The target is a predicted transcriptional regulator from Campylobacterales.

Target sequence: MYKIENEAFVCPMEVTLHILNDKWKMFIVYALLDGPRRFKDICEKFPKITQKTISQKLKELEAAHMVNRVVYPQVPPKVEYSLSETGKRIEPMVKAMFDFGVFYAETYGCVE

Starting nanobody (VHH), numbered sequentially along the chain: QVQLVETGGGLVQPGGSLRLSCTASGFTFWMYPMRWVRQAPGKGLEWLSGIGPSNKVKTYADSVKGRFTISRDNAKNTLYLQMNSLQPDDTAVYFCAATESPGPGGGPGGKRDEYWGQGTQVTVSS

In silico complex, binder last:
């Protein structure tokens, strides 16, 4: 049994799904694989959801130890998000998801 | 710092061959479809070949089909273009480029990162 805050999990896969409990958290993690990004840069990648929603997902990822938030003192302040050392450990999983998507699309779909 | 660096250009006689390399750094190479584009003197950009994120799905312009072969090695962050049977009208500056797929959560209207190399000169002359 695995306990995270007030949640208990039997299978370790459930821990991962709890941390990344919606597709937008996964997509934000994917966007950060290339390196640190400012909040506005992240928002520009996801025009279909609000900045408030993106901000909330980033707060949840920070609380889960997946991302770091760094504020640089300047005018206006520069705020960057990056994967933490824990967050970087997710890259093999993200790549496996990506590779399966590519395989599936190449086999049953159309690649443009 | 994002970089795409082309190498392998030069002077070659008609009928000759060259292999271009494009080495990537500063971004997650395996995430990106890649392509080769050239610009002949006084002309616009001409798309030559594209390759998906894997080394499997490949496309070619009719002008180079059968003569050019695109490939990639994601372990080495490197894109290749093998050019055979080169002719004087293949003389151009050759660029590699990376354009993010319409990514997860991006959809229509989402910003897609795009990166270009500086180009390498290929000259086919007697």
């Amino acid at each position: 049994m695995y306990k995270i805050e007030n949640e208990a999990f039997v299978c370790p896969m459930e821990v991962t799904l709890h941390i990344l409990n919606d597709k937008w958290k996964m997509f934000i993690v994917y966007a950060l694989l290339d390196g640190p990004r400012r909040f506005k840069d992240i928002c520009e990648k996801f025009p279909k959801i609000t900045q408030k929603t993106i901000s909330q997902k980033l707060k949840e990822l920070e609380a889960a130890h997946m991302v770091n938030r760094v504020v640089y003192p300047q005018v206006p302040p520069k705020v960057e998000y990056s994967l933490s050392e824990t967050g970087k450990r997710i890259e093999p999983m993200v790549k496996a998801m990506f590779d399966f998507g590519v395989f599936y699309a190449e086999t049953y779909g159309c690649v443009e | 710092q994002v970089q795409l660096v082309e190498t392998g250009g030069g002077l070659v006689q008609p009928g000759g061959s060259l292999r271009l390399s494009c080495t990537a750094s500063g971004f997650t190479f395996w995430m990106y479809p890649m392509r080769w584009v050239r610009q002949a003197p006084g002309k616009g950009l001409e798309w030559l070949s594209g390759i998906g994120p894997s080394n499997k799905v490949k496309t070619y312009a009719d002008s180079v089909k059968g003569r050019f072969t695109i490939s990639r090695d994601n372990a080495k962050n490197t894109l290749y273009l093998q050019m055979n049977s080169l002719q004087p009208d293949d003389t151009a500056v050759y660029f590699c480029a990376a354009t993010e797929s319409p990514g997860p959560g991006g959809g229509p209207g989402g910003k897609r990162d795009e990166y270009w190399g500086q180009g390498t000169q290929v000259t086919v002359s007697s």

All structures and effects on binding described here were computed, and none has been tested by experiment.

## Design 1: Pro53 to Phe

Pro53, in the binder's CDR2 loop, lay against target Phe98. With Phe in its place, the design ranked better than the starting nanobody. The new ring kept the contact with Phe98 and also reached target Val102, so it probably helped by covering more of this hydrophobic helical surface. The substitution was carried forward.

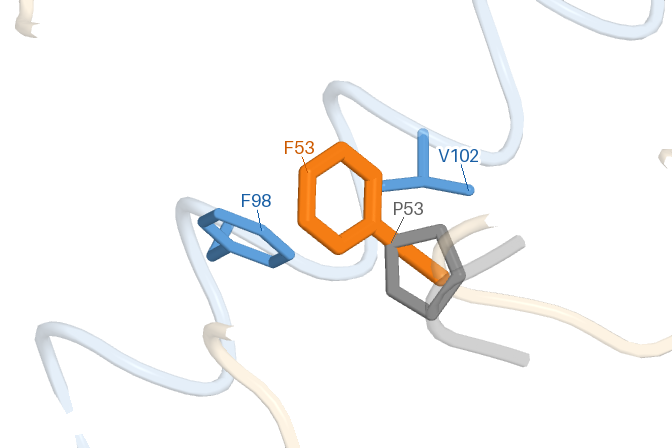
Pro53 to Phe, with the old side chain in gray, the new one in orange, and target Phe98 and Val102 in blue. The close-ups each come from a single predicted structure, whose polar contacts are dashed; only those that persist from model to model count as bonds in the text.

## Design 2: Val57 to Asn

Further along CDR2, Val57 rested against target Val111 and was replaced by the polar Asn. Predicted affinity stayed about level with that of the best design so far. Asn57 only grazed target Glu106 and Val111, which suggests that the contact between the valines contributed little. Val57 was retained.

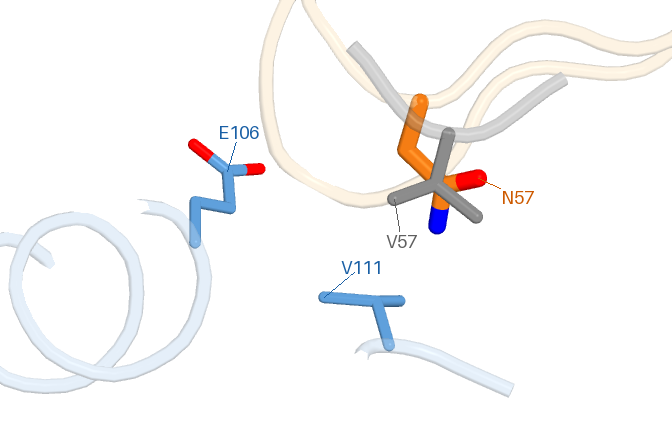
Val57 to Asn, shown with target Glu106 and Val111.

## Design 3: Lys56 to Pro

Lys56 of CDR2, which lay alongside target Glu106, was changed to Pro. The modelled interaction got weaker, and the substitution was dropped. Pro56 still touched Glu106, but binder Phe53 lost its contact with target Val102. Proline restricts the backbone, and it may have reshaped the loop enough to displace the nearby ring.

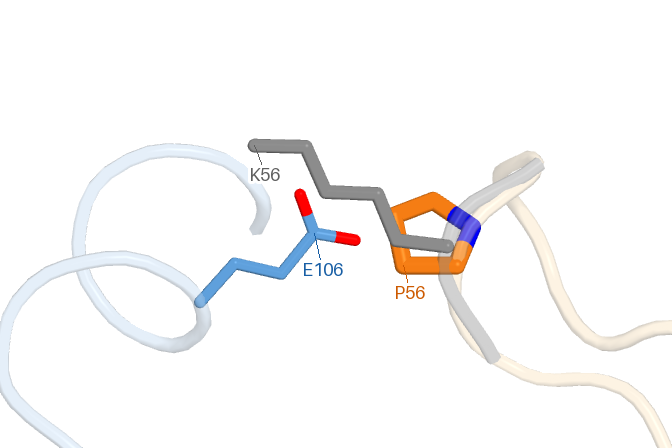
Lys56 to Pro beside target Glu106.

## Design 4: Pro104 to Leu

In CDR3, Pro104 sat against the aromatic side chains of target Phe27 and Tyr30. Substituting Leu left the ranking essentially unchanged. Leu104 stayed on Tyr30 but came away from Phe27, while binder Lys111 gained a salt bridge to target Glu44 and backbone hydrogen bonds with Glu44 and Lys45. Either these changes offset each other or none mattered much. Pro104 stayed.

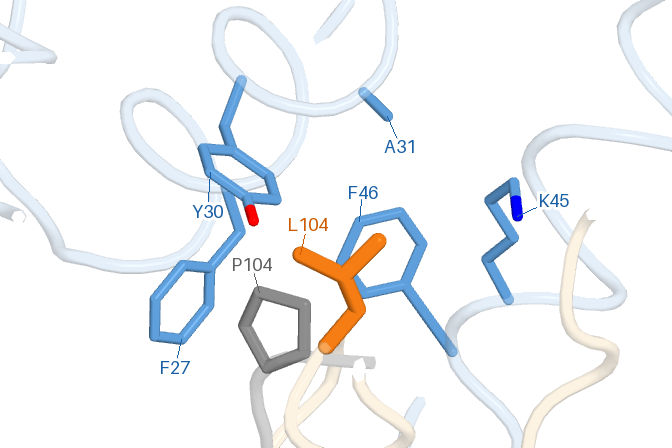
Pro104 to Leu among target Phe27, Tyr30, Ala31, Lys45 and Phe46.

## Design 5: Gly110 to Ala

Gly110 of CDR3 made only glancing contact with target Lys45. With Ala here, the nanobody was about as likely to bind, by the model, as the best design so far. Ala110 settled against target Lys45 and Pro47, and binder Asp113 gained a salt bridge to Lys45. The added contacts brought no evident benefit, and the substitution was not kept.

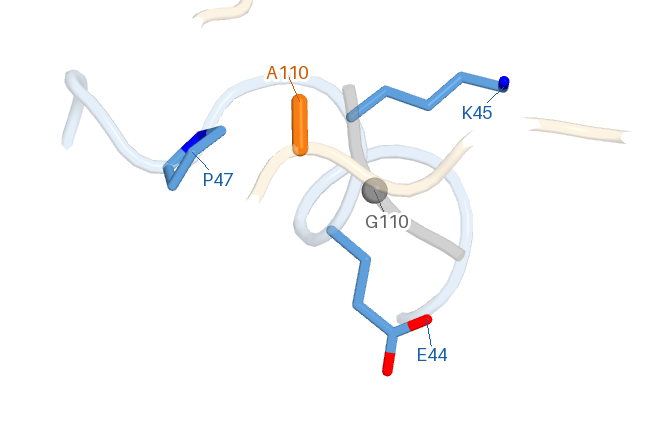
Gly110 to Ala near target Glu44, Lys45 and Pro47.

## Design 6: Met31 to Arg

Met31, in CDR1, made nonpolar contact with target Tyr30 and Leu33. When it became Arg, predicted affinity increased. Arg31 preserved those contacts, reached target Phe98, hydrogen-bonded to the backbone of Tyr30 and formed a salt bridge with target Asp34. Arginine probably suits this site because its long aliphatic stem can lie on nonpolar surface while its charged tip finds polar partners.

The neighbors also adjusted: binder Thr28 fitted against Asp34, binder Tyr32 lost its hydrogen bond and packing there, and binder Trp30 came away from target Tyr30. With Phe53 and Arg31, this became the best design so far.

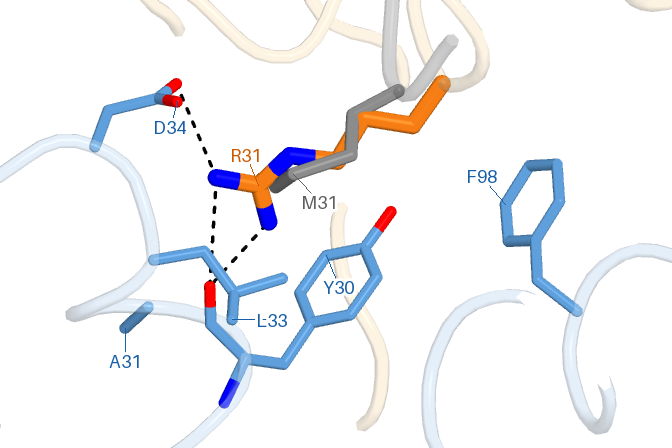
Met31 to Arg, shown with target Tyr30, Ala31, Leu33, Asp34 and Phe98.

## Design 7: Trp30 to Tyr

The binder's Trp30, also in CDR1, spread across target Leu33, Val94, Lys95 and Phe98. The design with Tyr at this position ranked worse. The smaller ring touched Lys95 and Phe98 but no longer Leu33 or Val94, so it likely left part of a hydrophobic patch uncovered. Trp30 was kept.

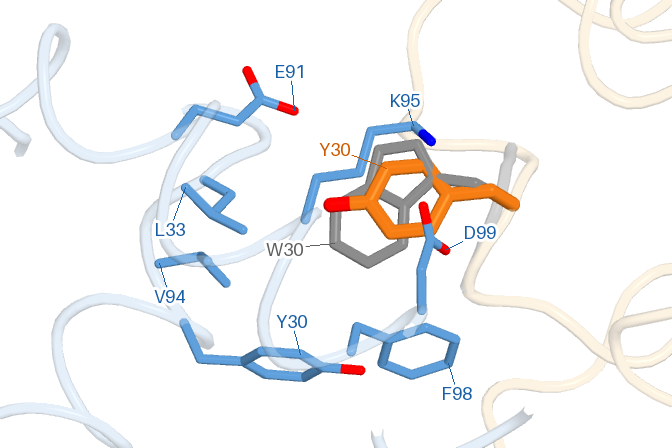
Binder Trp30 to Tyr, with target residues including Leu33, Val94, Lys95 and Phe98.

## Design 8: Ser54 to Thr

Ser54 of CDR2, hydrogen-bonded to target Glu106, was exchanged for Thr. The strength of the modelled interaction hardly changed. Thr54 made the same hydrogen bond, and its extra methyl group apparently neither helped nor interfered. Ser54 remained in place.

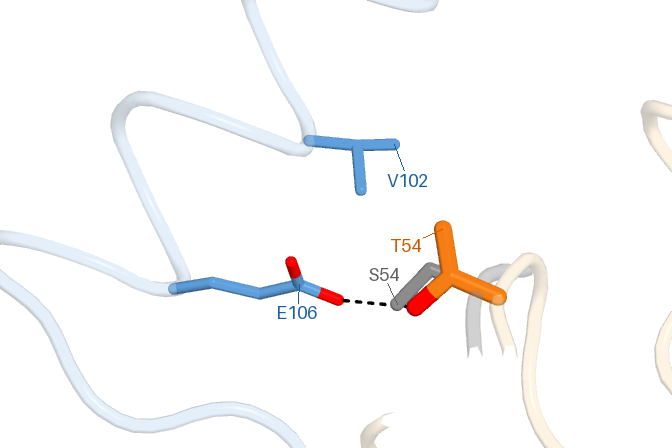
Ser54 to Thr next to target Val102 and Glu106.

## Design 9: Pro104 to Phe

Pro104, still resting on target Phe27 and Tyr30, was this time replaced by Phe. The result ranked about level with the best design so far and was not carried forward. Like Leu before it, Phe104 held on to Tyr30 alone. A nonpolar contact with that residue seemed to be sufficient, and an aromatic ring offered nothing extra.

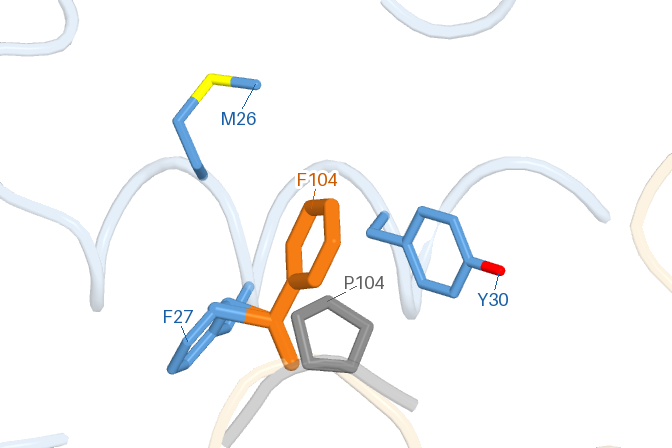
Pro104 to Phe beside target Met26, Phe27 and Tyr30.

## Design 10: Arg31 to Leu

Leu was substituted for binder Arg31, which touched target Tyr30, Leu33 and Phe98 and paired with Asp34. Predicted affinity decreased sharply, so Arg31 stayed. Leu31 kept only the packing against Tyr30. Binder Tyr32 recovered its hydrogen bond to Asp34, but binder Thr28 lost its close fit there, and Lys111 lost contacts with target Glu44. A shorter, uncharged side chain probably could supply neither the reach nor the polar bonds of arginine.

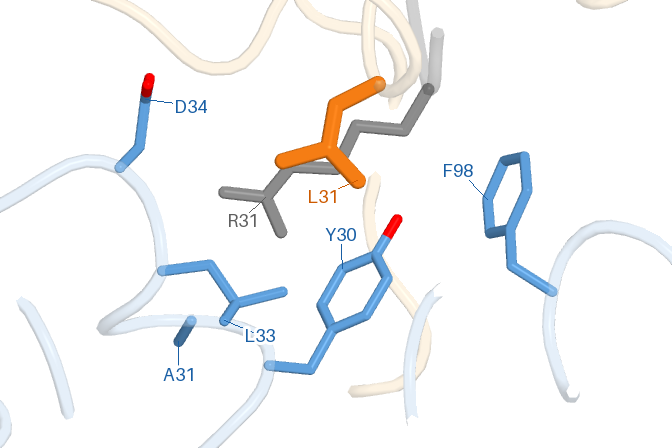
Arg31 to Leu, shown with target Tyr30, Ala31, Leu33, Asp34 and Phe98.

## Design 11: Lys111 to Ala

Lys111 of CDR3 lay against target Glu44, formed a salt bridge with it, and used its backbone to hydrogen-bond with Glu44 and Lys45. Trimming it to Ala made little difference to predicted affinity. The salt bridge vanished while the packing and backbone bonds survived, implying that this charge pair was worth little, as is common when water competes for the charges. The best design so far kept Lys111.

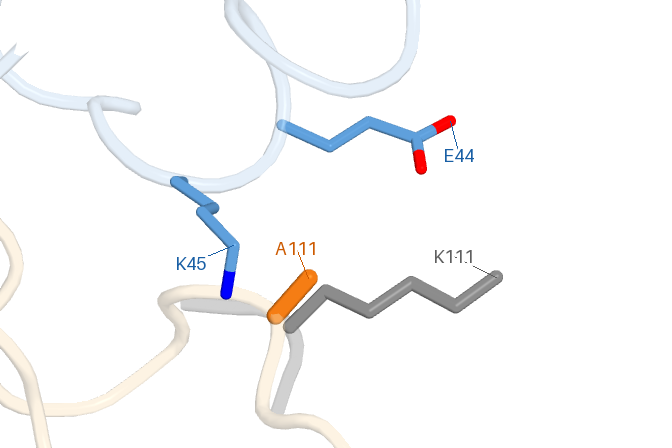
Lys111 to Ala alongside target Glu44 and Lys45.

## Design 12: Tyr32 to Arg

Tyr32 of CDR1, by now only brushing target Asp34, was changed to Arg. By the model, the nanobody became more likely to bind. Arg32 formed a salt bridge with Asp34, joining binder Thr28 and Arg31 around that acidic residue.

CDR3 shifted too: Gly107 gained a backbone hydrogen bond with target Lys45, Glu100 lost its salt bridge to Lys45, and Lys111 lost its packing and backbone bond with target Glu44. The new charge pair is the simplest explanation for the gain, though the loop's movement may have contributed. Arg32 was carried forward with Phe53 and Arg31.

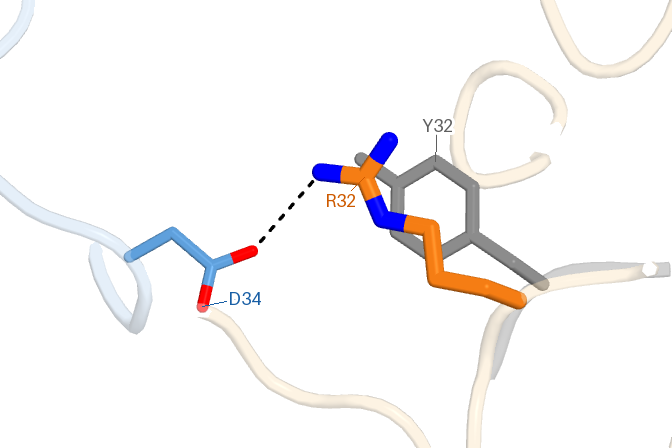
Tyr32 to Arg beside target Asp34.

## Design 13: Arg31 to Leu beside Arg32

Binder Arg31 still touched target Tyr30, Leu33 and Phe98, and now shared Asp34 with Arg32. Replacing it with Leu in this setting gave a design that ranked far worse and was discarded. This time Leu31 maintained the nonpolar contacts, but it lacked the salt bridge and the hydrogen bond to the backbone of target Tyr30. Although contacts elsewhere also changed, this points to the polar tip of Arg31 as important, even with another arginine next door.

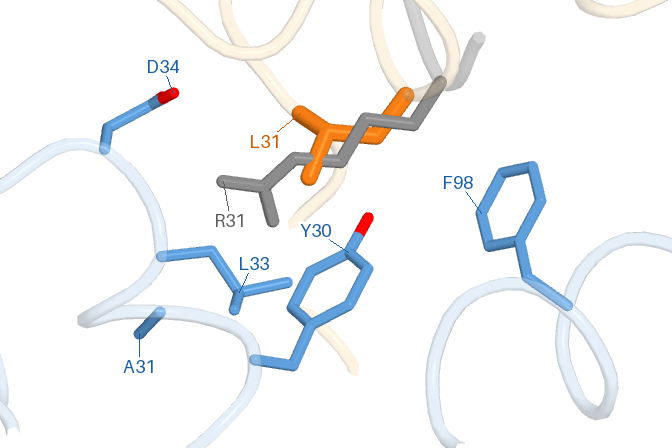
Arg31 to Leu among target Tyr30, Ala31, Leu33, Asp34 and Phe98.

## Design 14: Arg31 to Met

Binder Arg31, with its bonds to target Asp34 and the Tyr30 backbone, was returned to the original Met. The modelled interaction became much weaker. Met31 touched target Tyr30 and Leu33 but missed Phe98 and made no polar bonds, and binder Arg32 ended up near the positive charge of target Arg37. The missing bonds, perhaps with some repulsion, likely explain the drop. The reversion was not kept.

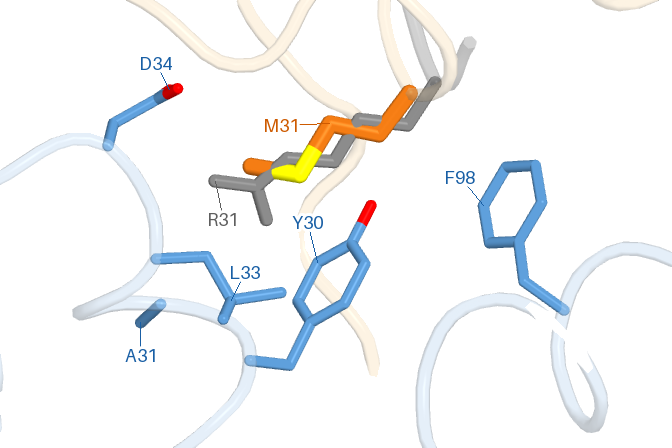
Arg31 to Met, shown with target Tyr30, Ala31, Leu33, Asp34 and Phe98.

## Design 15: Arg31 to Trp

Trp was next placed at binder position 31, where Arg spanned target Tyr30, Leu33, Asp34 and Phe98. This design was far less likely to bind, by the model, and Arg31 was retained. The nanobody could not be placed reliably on the target, so no new contacts can be described. Trp lacks the positive charge, as Leu and Met do, and its bulk may also have been hard to accommodate.

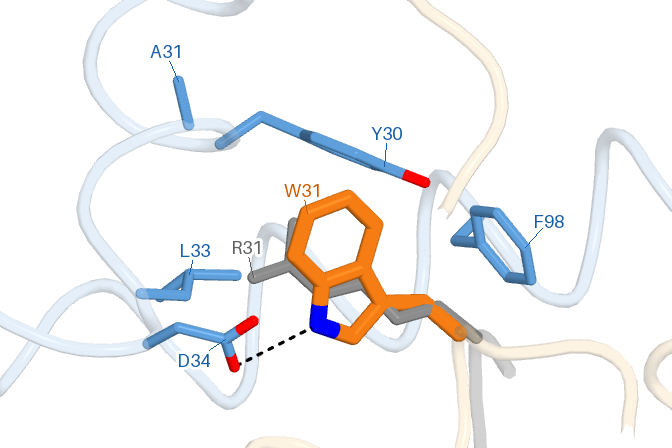
Arg31 to Trp, drawn with target Tyr30, Ala31, Leu33, Asp34 and Phe98.

## Design 16: Thr28 to Asn

Thr28 of CDR1 fitted against target Asp34 and hydrogen-bonded to it through both backbone and side chain. Changing it to Asn caused a large decrease in predicted affinity. Asn28 made the same kinds of contact, so its own interactions do not explain the result. Binder Arg31, however, lost touch with target Leu33 and came close to the like-charged target Arg37, which hints at an indirect disturbance. Thr28 stayed.

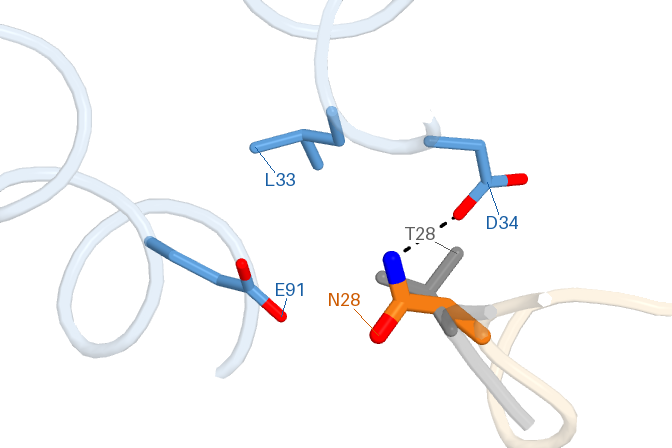
Thr28 to Asn near target Leu33, Asp34 and Glu91.

## Design 17: Gly105 to Ile

Gly105 of CDR3 skimmed target Trp24 and the stretch from Lys45 to Lys48. With Ile substituted, the design ranked worse than the best design so far and was set aside. Ile105 met target Phe27, binder Pro104 lost target Tyr30 and gained Phe46, and binder Gly107 lost its backbone bond with Lys45. The branched side chain may have forced the loop out of a shape that glycine allowed.

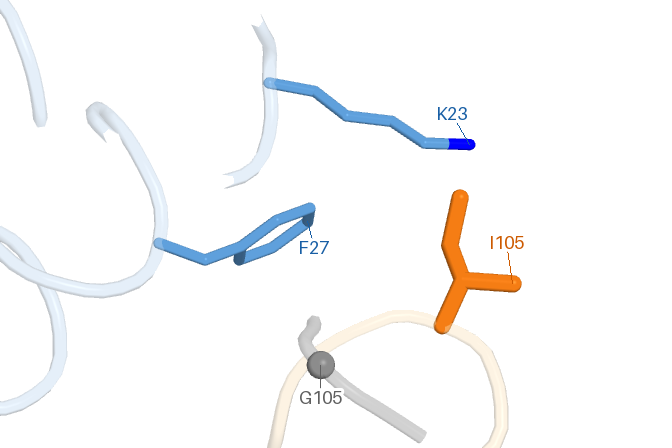
Gly105 to Ile near target Lys23 and Phe27, with the old binder laid onto the new pose.

## Design 18: Trp30 to Tyr with Arg32 present

Binder Trp30 now hydrogen-bonded to target Glu91 as well as covering Leu33, Val94, Lys95 and Phe98. On substitution with Tyr, the modelled interaction weakened. The tyrosine also bonded to Glu91, yet once more failed to reach Leu33 and Val94. The advantage of Trp30, which was kept, therefore seems to lie in its broad hydrophobic surface.

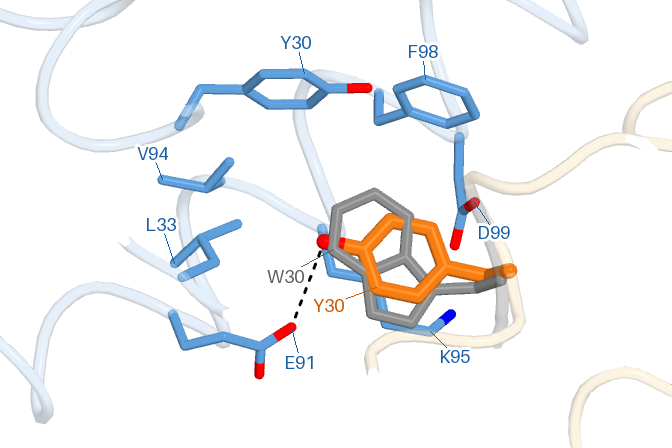
Binder Trp30 to Tyr, with target residues including Leu33, Glu91, Val94, Lys95 and Phe98.

## Design 19: Pro104 to Lys

Lys took the place of binder Pro104 at the rings of target Phe27 and Tyr30. Predicted affinity decreased, and the substitution was dropped. Lys104 found no lasting contact with the target. Since Leu and Phe had retained Tyr30 and were tolerated, the likely cost was giving up this aromatic patch altogether, with the charged side chain preferring water.

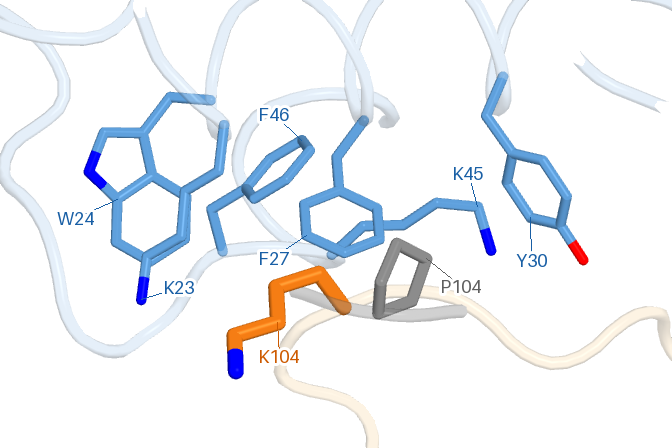
Pro104 to Lys, with target residues including Trp24, Phe27, Tyr30 and Lys45.

## What the predictions favor

The best design overall was design 12, which combined Pro53 to Phe, Met31 to Arg and Tyr32 to Arg. It ranked far better than the starting nanobody, and its interface was predicted with confidence.

Final sequence: QVQLVETGGGLVQPGGSLRLSCTASGFTFWRRPMRWVRQAPGKGLEWLSGIGFSNKVKTYADSVKGRFTISRDNAKNTLYLQMNSLQPDDTAVYFCAATESPGPGGGPGGKRDEYWGQGTQVTVSS

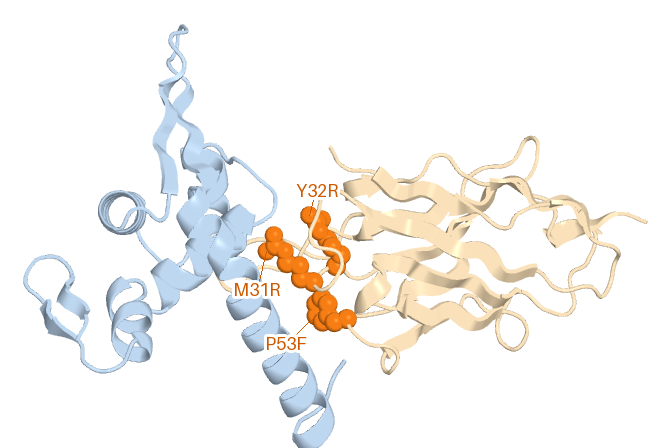
The whole final complex, with the target in pale blue, the binder in pale orange and the side chains that differ from the start as orange spheres.

The predictions favor a binder whose CDR1 surrounds target Asp34 and covers the adjacent hydrophobic surface. Binder position 31 did best with Arg, which combines nonpolar contact, a salt bridge and a hydrogen bond to the target's backbone. Arg at 32 and Thr at 28 completed the group around Asp34. Large aromatic side chains suited the hydrophobic surface, with Trp at 30 over target Leu33, Val94 and Phe98, and Phe at 53 over Phe98 and Val102. In CDR3, position 104 called for a nonpolar residue against target Tyr30, with Pro, Leu and Phe about equivalent.

The models argue most strongly against Leu, Met or Trp at binder position 31 and Asn at 28. They also disfavor a smaller ring at 30, Pro at 56, Lys at 104 and Ile in place of Gly105. The substitutions tried at 54, 57, 110 and 111 made little difference, so a contact gained or lost did not by itself mean a change in predicted affinity.